# Refining a minibinder against a Bacillales Aha1-like protein

The target is an Activator of Hsp90 ATPase homolog 1-like protein from Bacillales, or possibly one domain of it. Its site combines helices, strands and loops, mixing aromatic and aliphatic side chains with charged ones.

Target sequence: MNHELEDIIKTVNLNAPIEEVWEVVTTSEGIASWWMDNTLEPELDNHFVLHAGPYGDSECKVNKYEPHHLFQFSWDTDWTLTFELAKIDHSNTQFTLIHSGWPIEKERIREVMNSGWDSIINENLPKAVNEYK

The starting binder has 69 residues and meets the site mainly through its second and third helices.

Starting sequence: RKIYSKEEIEEMLDMIEEAIEVFAKDKDSERKEKLVKKIYKFVKDNPDSADVRDVFKFVYPFLYRILNN

All structures and binding outcomes here are computed predictions, with no experiment behind them. Each trial is compared with the parent sequence, the best design up to that point. Target residues are labelled as such; all others belong to the binder.

## The third helix

Trial 1 makes Y4→F + K32→V + D54→F + F56→A. Y4 and F56 lie against target Y55, and K32 bonds to target E123 and N124. D54 pairs with target K106 and touches target W79 and I109, close to the like charge of target D76. The set is predicted to diminish binding. F4 and A56 still reach target Y55, but V32 and F54 cannot form salt bridges. Those losses may matter, though no mutation is isolated.

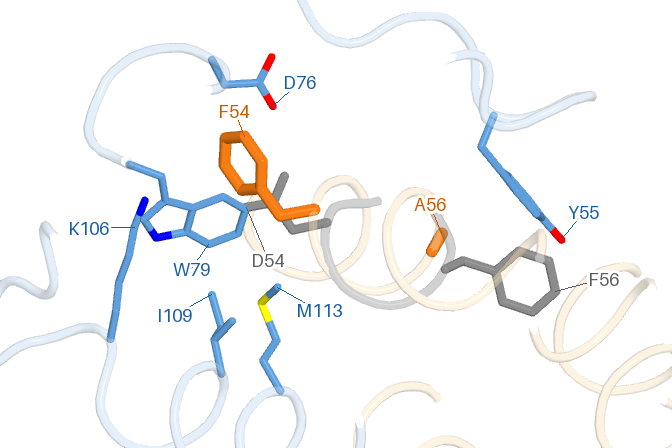
D54→F and F56→A near target Y55, D76, W79, K106 and I109, with old side chains gray, new ones orange and target residues blue. Throughout, dashed lines are the polar contacts of just the one model drawn; the description keeps to bonds found in a majority of the models.

Trial 2 tests F56→M alone, replacing a third-helix ring that rests on target Y55. It is predicted to boost binding greatly and becomes the parent sequence. Methionine touches the same tyrosine, so the contacts do not explain the gain. Its flexible chain may simply fit the ring more comfortably.

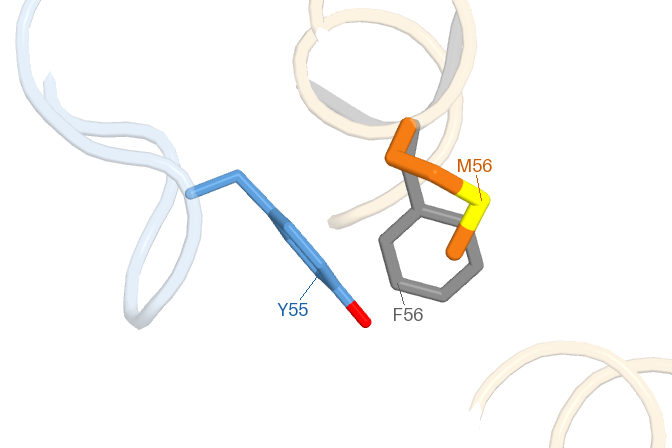
F56→M beside target Y55.

Trial 3 makes V59→F, where the valine has no lasting contact with the target. Predicted binding is about unchanged, and the parent sequence stays. F59 reaches target V112, M113 and G116, but R31 and K32 lose some contacts around target E123, perhaps cancelling the benefit.

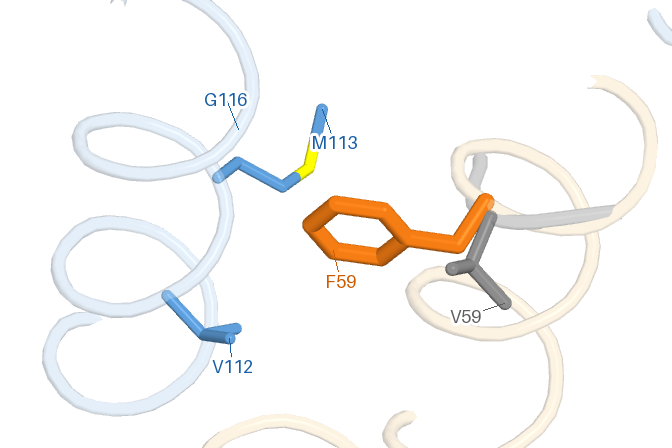
V59→F with target V112, M113 and G116.

Trial 4 combines V55→I + V59→F + P61→Q + F62→W. V55 touches target I109, V59 has no steady partner, P61 meets target W35 and M36, and F62 meets target I120. The combination is predicted to be helpful, and all four are carried forward. I55 extends to target V112, F59 covers target V112 and G116, and Q61 hydrogen-bonds to target D37, while W62 only grazes the surface. Fuller nonpolar packing and the new bond are plausible causes, and removing a proline may steady the helix. Credit cannot be divided, although V59→F made little difference alone.

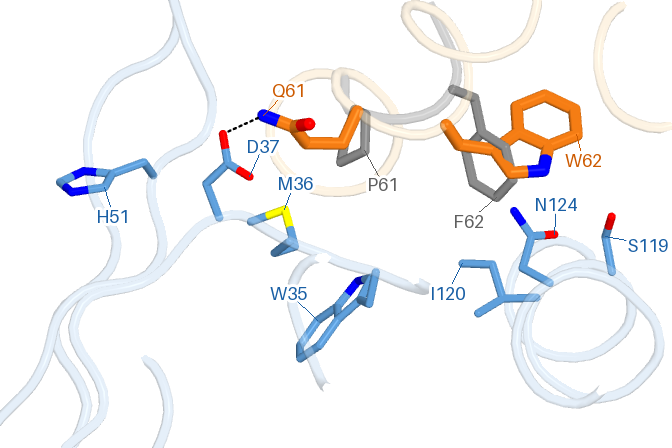
P61→Q and F62→W near target W35, M36, D37, S119 and I120.

## The N-terminal region and target Y55

Trial 5, M12→G, removes a first-helix side chain that leans on target Y55. This is predicted to be harmful. G12 makes a backbone hydrogen bond to the tyrosine, which apparently does not replace the methionine's packing. Glycine also tends to destabilize helices.

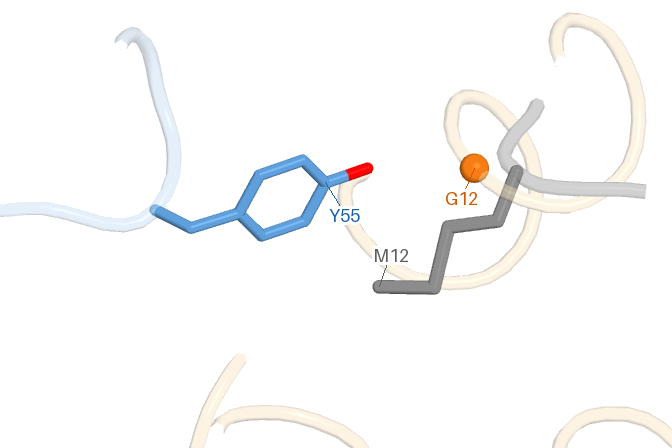
M12→G next to target Y55.

Trial 6 makes Y4→L in the N-terminal loop, where the tyrosine now only brushes target Y55. Predicted binding falls sharply. L4 has no steady contact, and the binder shifts: its first helix meets target R108, I109 and V112, while M12 leaves target Y55 and the salt bridges to target E123 break. So light a contact hardly explains this; Y4 may help hold the binder's shape.

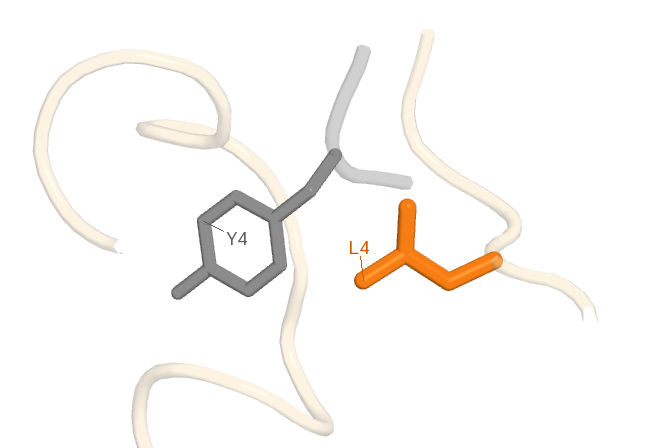
Y4→L, with the old binder laid onto the new pose and no target residue near enough to draw.

## Across the second and third helices

Trial 7 makes I39→V + R53→I + I55→Y + Q61→H. I39 and R53 lightly touch target V112 and Y55, respectively. I55 sits on target I109 and V112, and Q61 bonds to target D37. The set is predicted to diminish binding severely. No reliable pose emerges, so new contacts cannot be read. Crowding by the tyrosine at binder position 55 is one possibility.

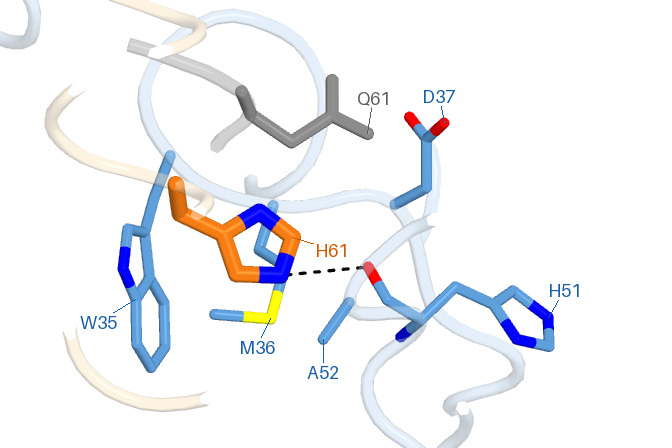
Q61→H near target W35, M36, D37 and H51.

Trial 8 makes R31→M + L35→I + K57→R + F59→K. R31 pairs with target E123, L35 covers target S115 and G116, and F59 covers target V112 and G116. K57 pairs with target D76 and hydrogen-bonds to target S58 and the backbone of target D57. These mutations are predicted to be very harmful, and the binder's placement becomes uncertain. Putting a charge on a nonpolar patch could be costly, and arginine may not reproduce lysine's bonding geometry.

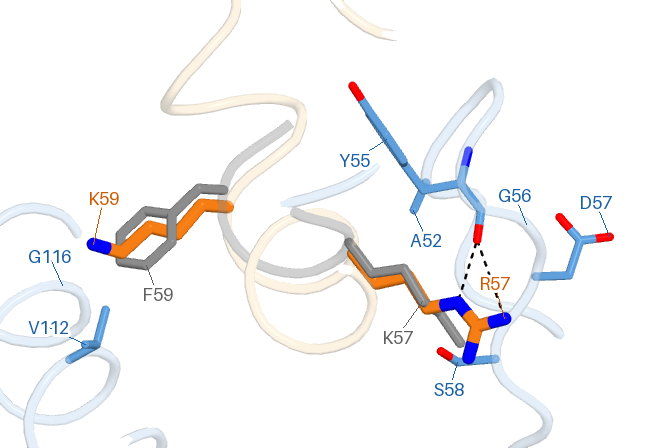
K57→R and F59→K near target Y55, D57, S58, V112 and G116.

Trial 9 makes K32→A + L35→W + I55→V + K57→S. The lysines form salt bridges with target E123 and D76, respectively, while L35 meets target S115 and G116, and I55 meets target I109 and V112. A large loss of binding is predicted. W35 in the binder adds contact with target S119, but A32 and S57 scarcely reach the target, and V55 lets go of target V112. The shorter side chains probably give up more than the tryptophan adds.

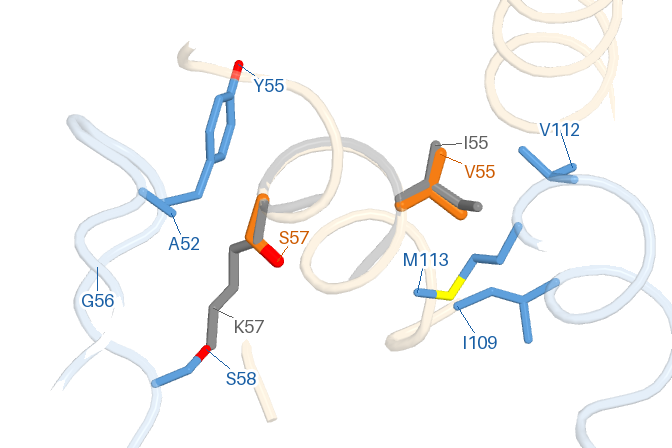
K57→S and I55→V near target A52, Y55, S58, I109 and V112.

Trial 10 tests K38→Q on the second helix, where the lysine pairs with target E111 and hydrogen-bonds to target S115. It is predicted to be harmless but brings no clear gain, so it is not kept. Q38 only skims both partners, suggesting that these bonds contribute little, perhaps because water competes for them.

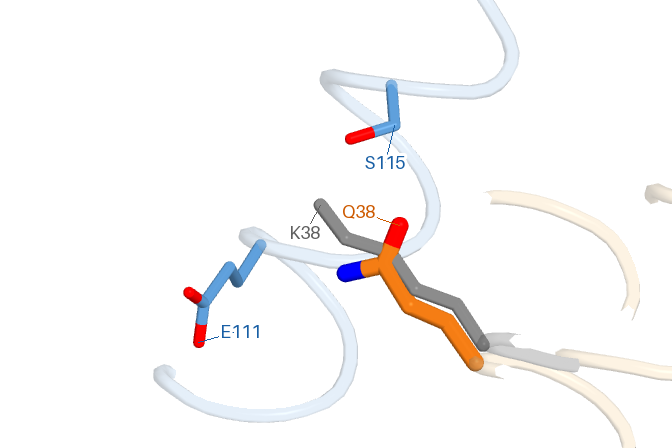
K38→Q with target E111 and S115.

Trial 11 tests another lysine alone, K57→L. K57 runs along target A52 and Y55 and bonds to target D57, S58 and D76. The mutation is predicted to diminish binding drastically. L57 touches target A52 and G56 but makes none of the polar bonds, and a new salt bridge from R53 to target D76 does not compensate. Unlike K38, this lysine appears to anchor the interface: similar-looking contacts can differ greatly in value.

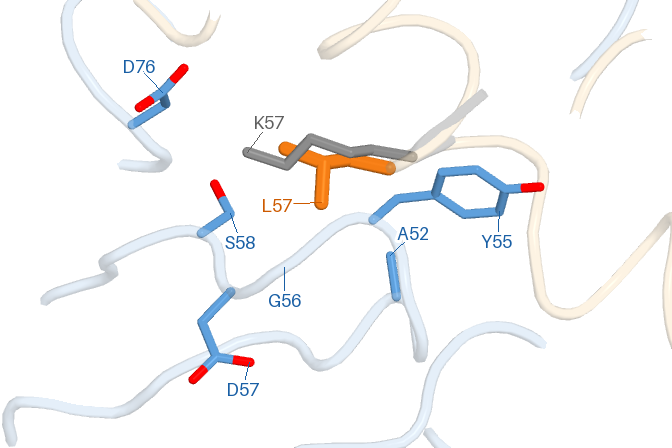
K57→L among target A52, Y55, G56, D57, S58 and D76.

Trial 12 makes R31→K + F42→Q + K57→V + Y60→W. R31 pairs with target E123, F42 rests on target R108, I109 and V112, K57 holds its polar network, and Y60 lies along target A52 to Y55. The predicted effect is strongly harmful, with no dependable pose. Trial 11 suggests that losing K57 could suffice, which leaves the other mutations unjudged.

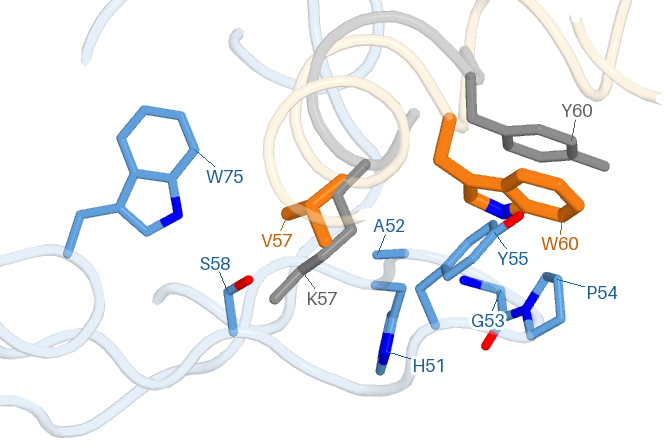
K57→V and Y60→W near target A52, G53, P54, Y55 and S58.

## The target's helices and tryptophan pair

Trial 13 makes K32→L + L35→V + F59→W + R65→K. K32 pairs with target E123, and L35 and F59 flank target G116. R65 lies on target W34 and W35 and bonds to the backbone of target A32 and W35. Together they are predicted to diminish binding greatly. L32 loses the salt bridge, V35 and W59 each touch less, and K65 hardly reaches target A32 and S33. Lysine keeps the charge but lacks arginine's flat, multi-donor tip, which may account for part of the loss.

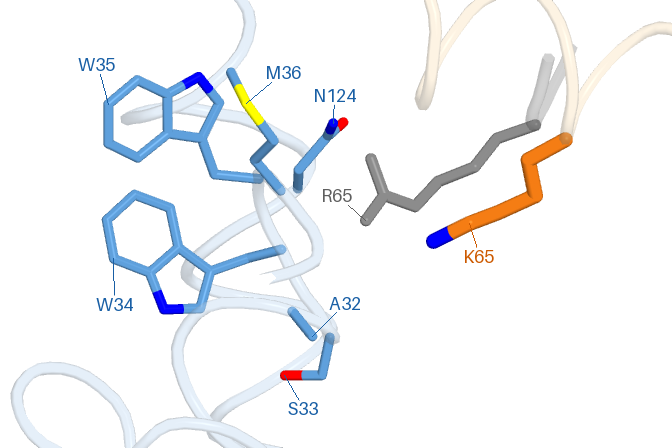
R65→K near target A32, S33, W34 and W35.

Trial 14 makes L35→H + N46→Q + I55→W + Y60→S. L35 covers target S115 and G116, N46 grazes target R108, I55 meets target I109 and V112, and Y60 spans target A52 to Y55. Predicted binding drops steeply, and the pose is unresolved. Serine cannot cover what tyrosine did, and tryptophan may overfill position 55, echoing trial 7.

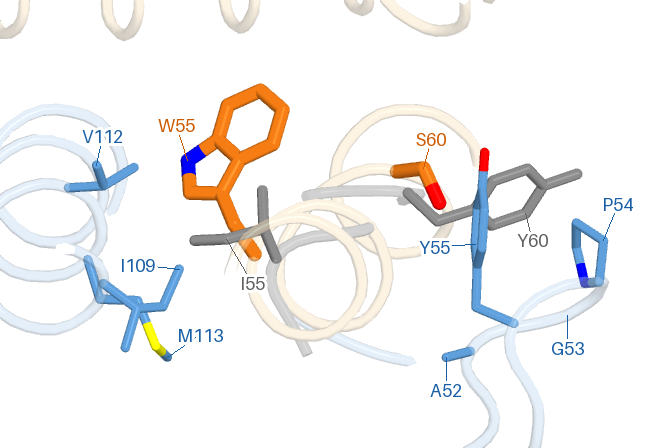
Y60→S and I55→W near target A52, P54, Y55, I109 and V112.

Trial 15 makes M12→I + Q61→P + R65→K. M12 touches target Y55, Q61 bonds to target D37, and R65 holds the backbone around target W35. This set is predicted to be very harmful. I12 loses its contact, P61 retains only target M36, and K65 just brushes target S33. The binder shifts, bringing its first helix against target R108, possibly because several separate supports weaken at once.

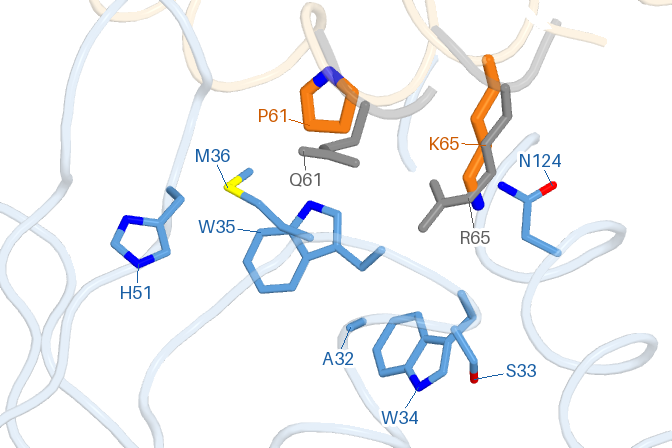
R65→K and Q61→P near target A32, S33, W34, W35 and M36.

## The binder's loops and the interface core

Trial 16 makes F23→A + D28→L + D48→K, at one first-helix and two loop positions with no steady target contact. The trio is predicted to boost binding and enters the parent sequence. The new residues also stay clear of the target, but S29 now hydrogen-bonds to target E123 and R31 regains its salt bridge to target D118. The effect seems indirect, perhaps through a repositioned loop or a less negative binder facing an acidic target.

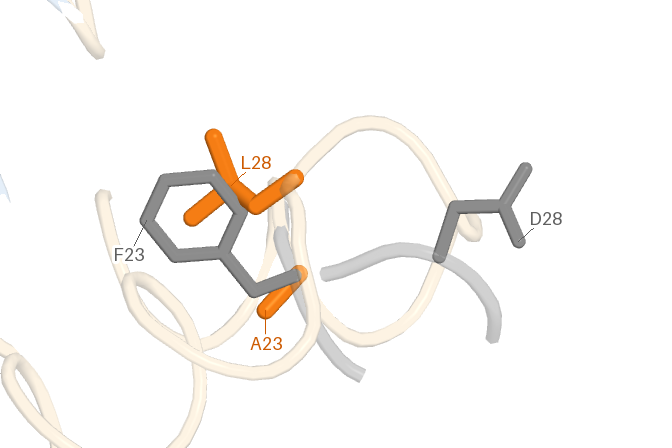
F23→A and D28→L, with no target residue close enough to draw.

Trial 17 makes S29→D + I55→Q + F58→L + Q61→L. S29 bonds to target E123, I55 meets target I109 and V112, and Q61 bonds to target D37 and the backbone of target H51. F58 nestles among target W35, W75, M113, G116, W117 and I120. Binding is predicted to diminish sharply, and no trustworthy pose remains. A polar residue on a greasy patch and a nonpolar one facing polar partners are both plausible mismatches.

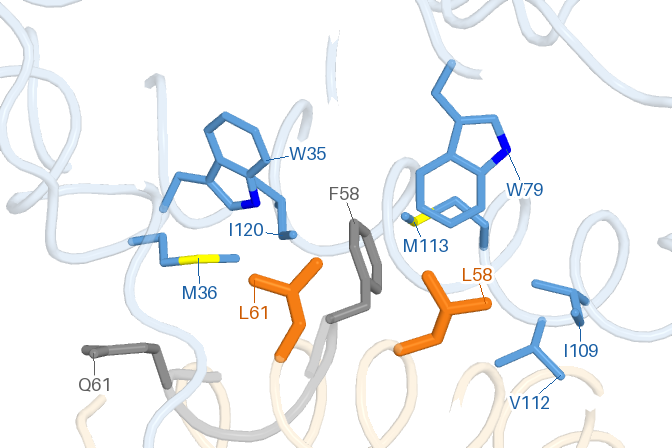
F58→L and Q61→L near target W35, M36, M113 and I120.

Trial 18 makes M12→A + S29→D + F58→L. M12 rests on target Y55, S29 bonds to target E123, and F58 fills the tryptophan-lined pocket. The result is predicted to be highly harmful. A12 still touches target Y55, but D29 brings a negative charge beside target E123, L58 falls short of target W75, and R31 loses target D118. Repulsion and an underfilled pocket are likely contributors, though neither is tested alone.

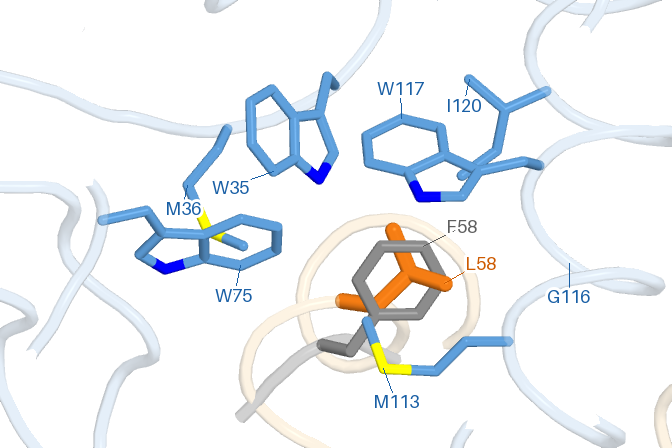
F58→L among target W35, W75, M113, G116, W117 and I120.

## What the target asks of a binder

The best design comes from trial 16 and carries F23→A + D28→L + D48→K + V55→I + F56→M + V59→F + P61→Q + F62→W. Its modelled interface is confident, and it is predicted to bind far better than the starting design.

Final sequence: RKIYSKEEIEEMLDMIEEAIEVAAKDKLSERKEKLVKKIYKFVKDNPKSADVRDIMKFFYQWLYRILNN

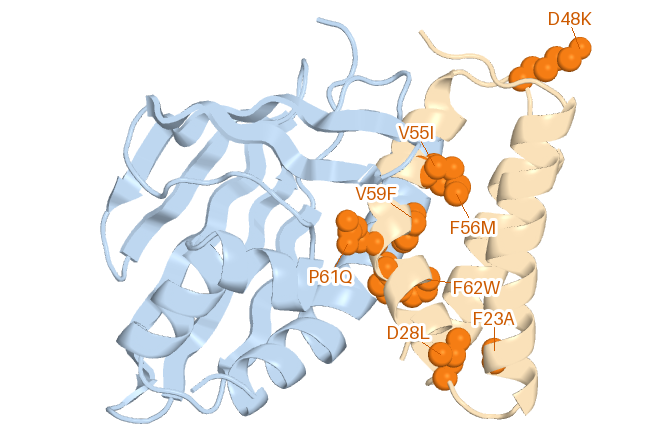
The final complex, with the target pale blue, the binder pale orange and side chains that differ from the start as orange spheres.

Single mutations give the clearest guidance. The predictions favor lysine at binder position 57, bonded to target D57, S58 and D76. Around target Y55 they favor methionine over phenylalanine at 56, methionine over glycine at 12, and tyrosine over leaf-edge contact alone would suggest at 4, where leucine upsets the pose. Position 38 tolerates glutamine.

Grouped mutations give more tentative guidance. They favor an aromatic F58 in the tryptophan-lined pocket, a medium-sized nonpolar I55 on target I109 and V112, L35 and F59 over target G116, and Y60 along target A52 to Y55. On the polar side, they favor Q61 facing target D37, R65 at the backbone near target W35, and positive R31 and K32 toward target D118 and E123.

The predictions argue most directly against replacing K57. They also caution against an acid beside target E123, bulky or polar residues at position 55, and assuming that a residue with little target contact is free to change.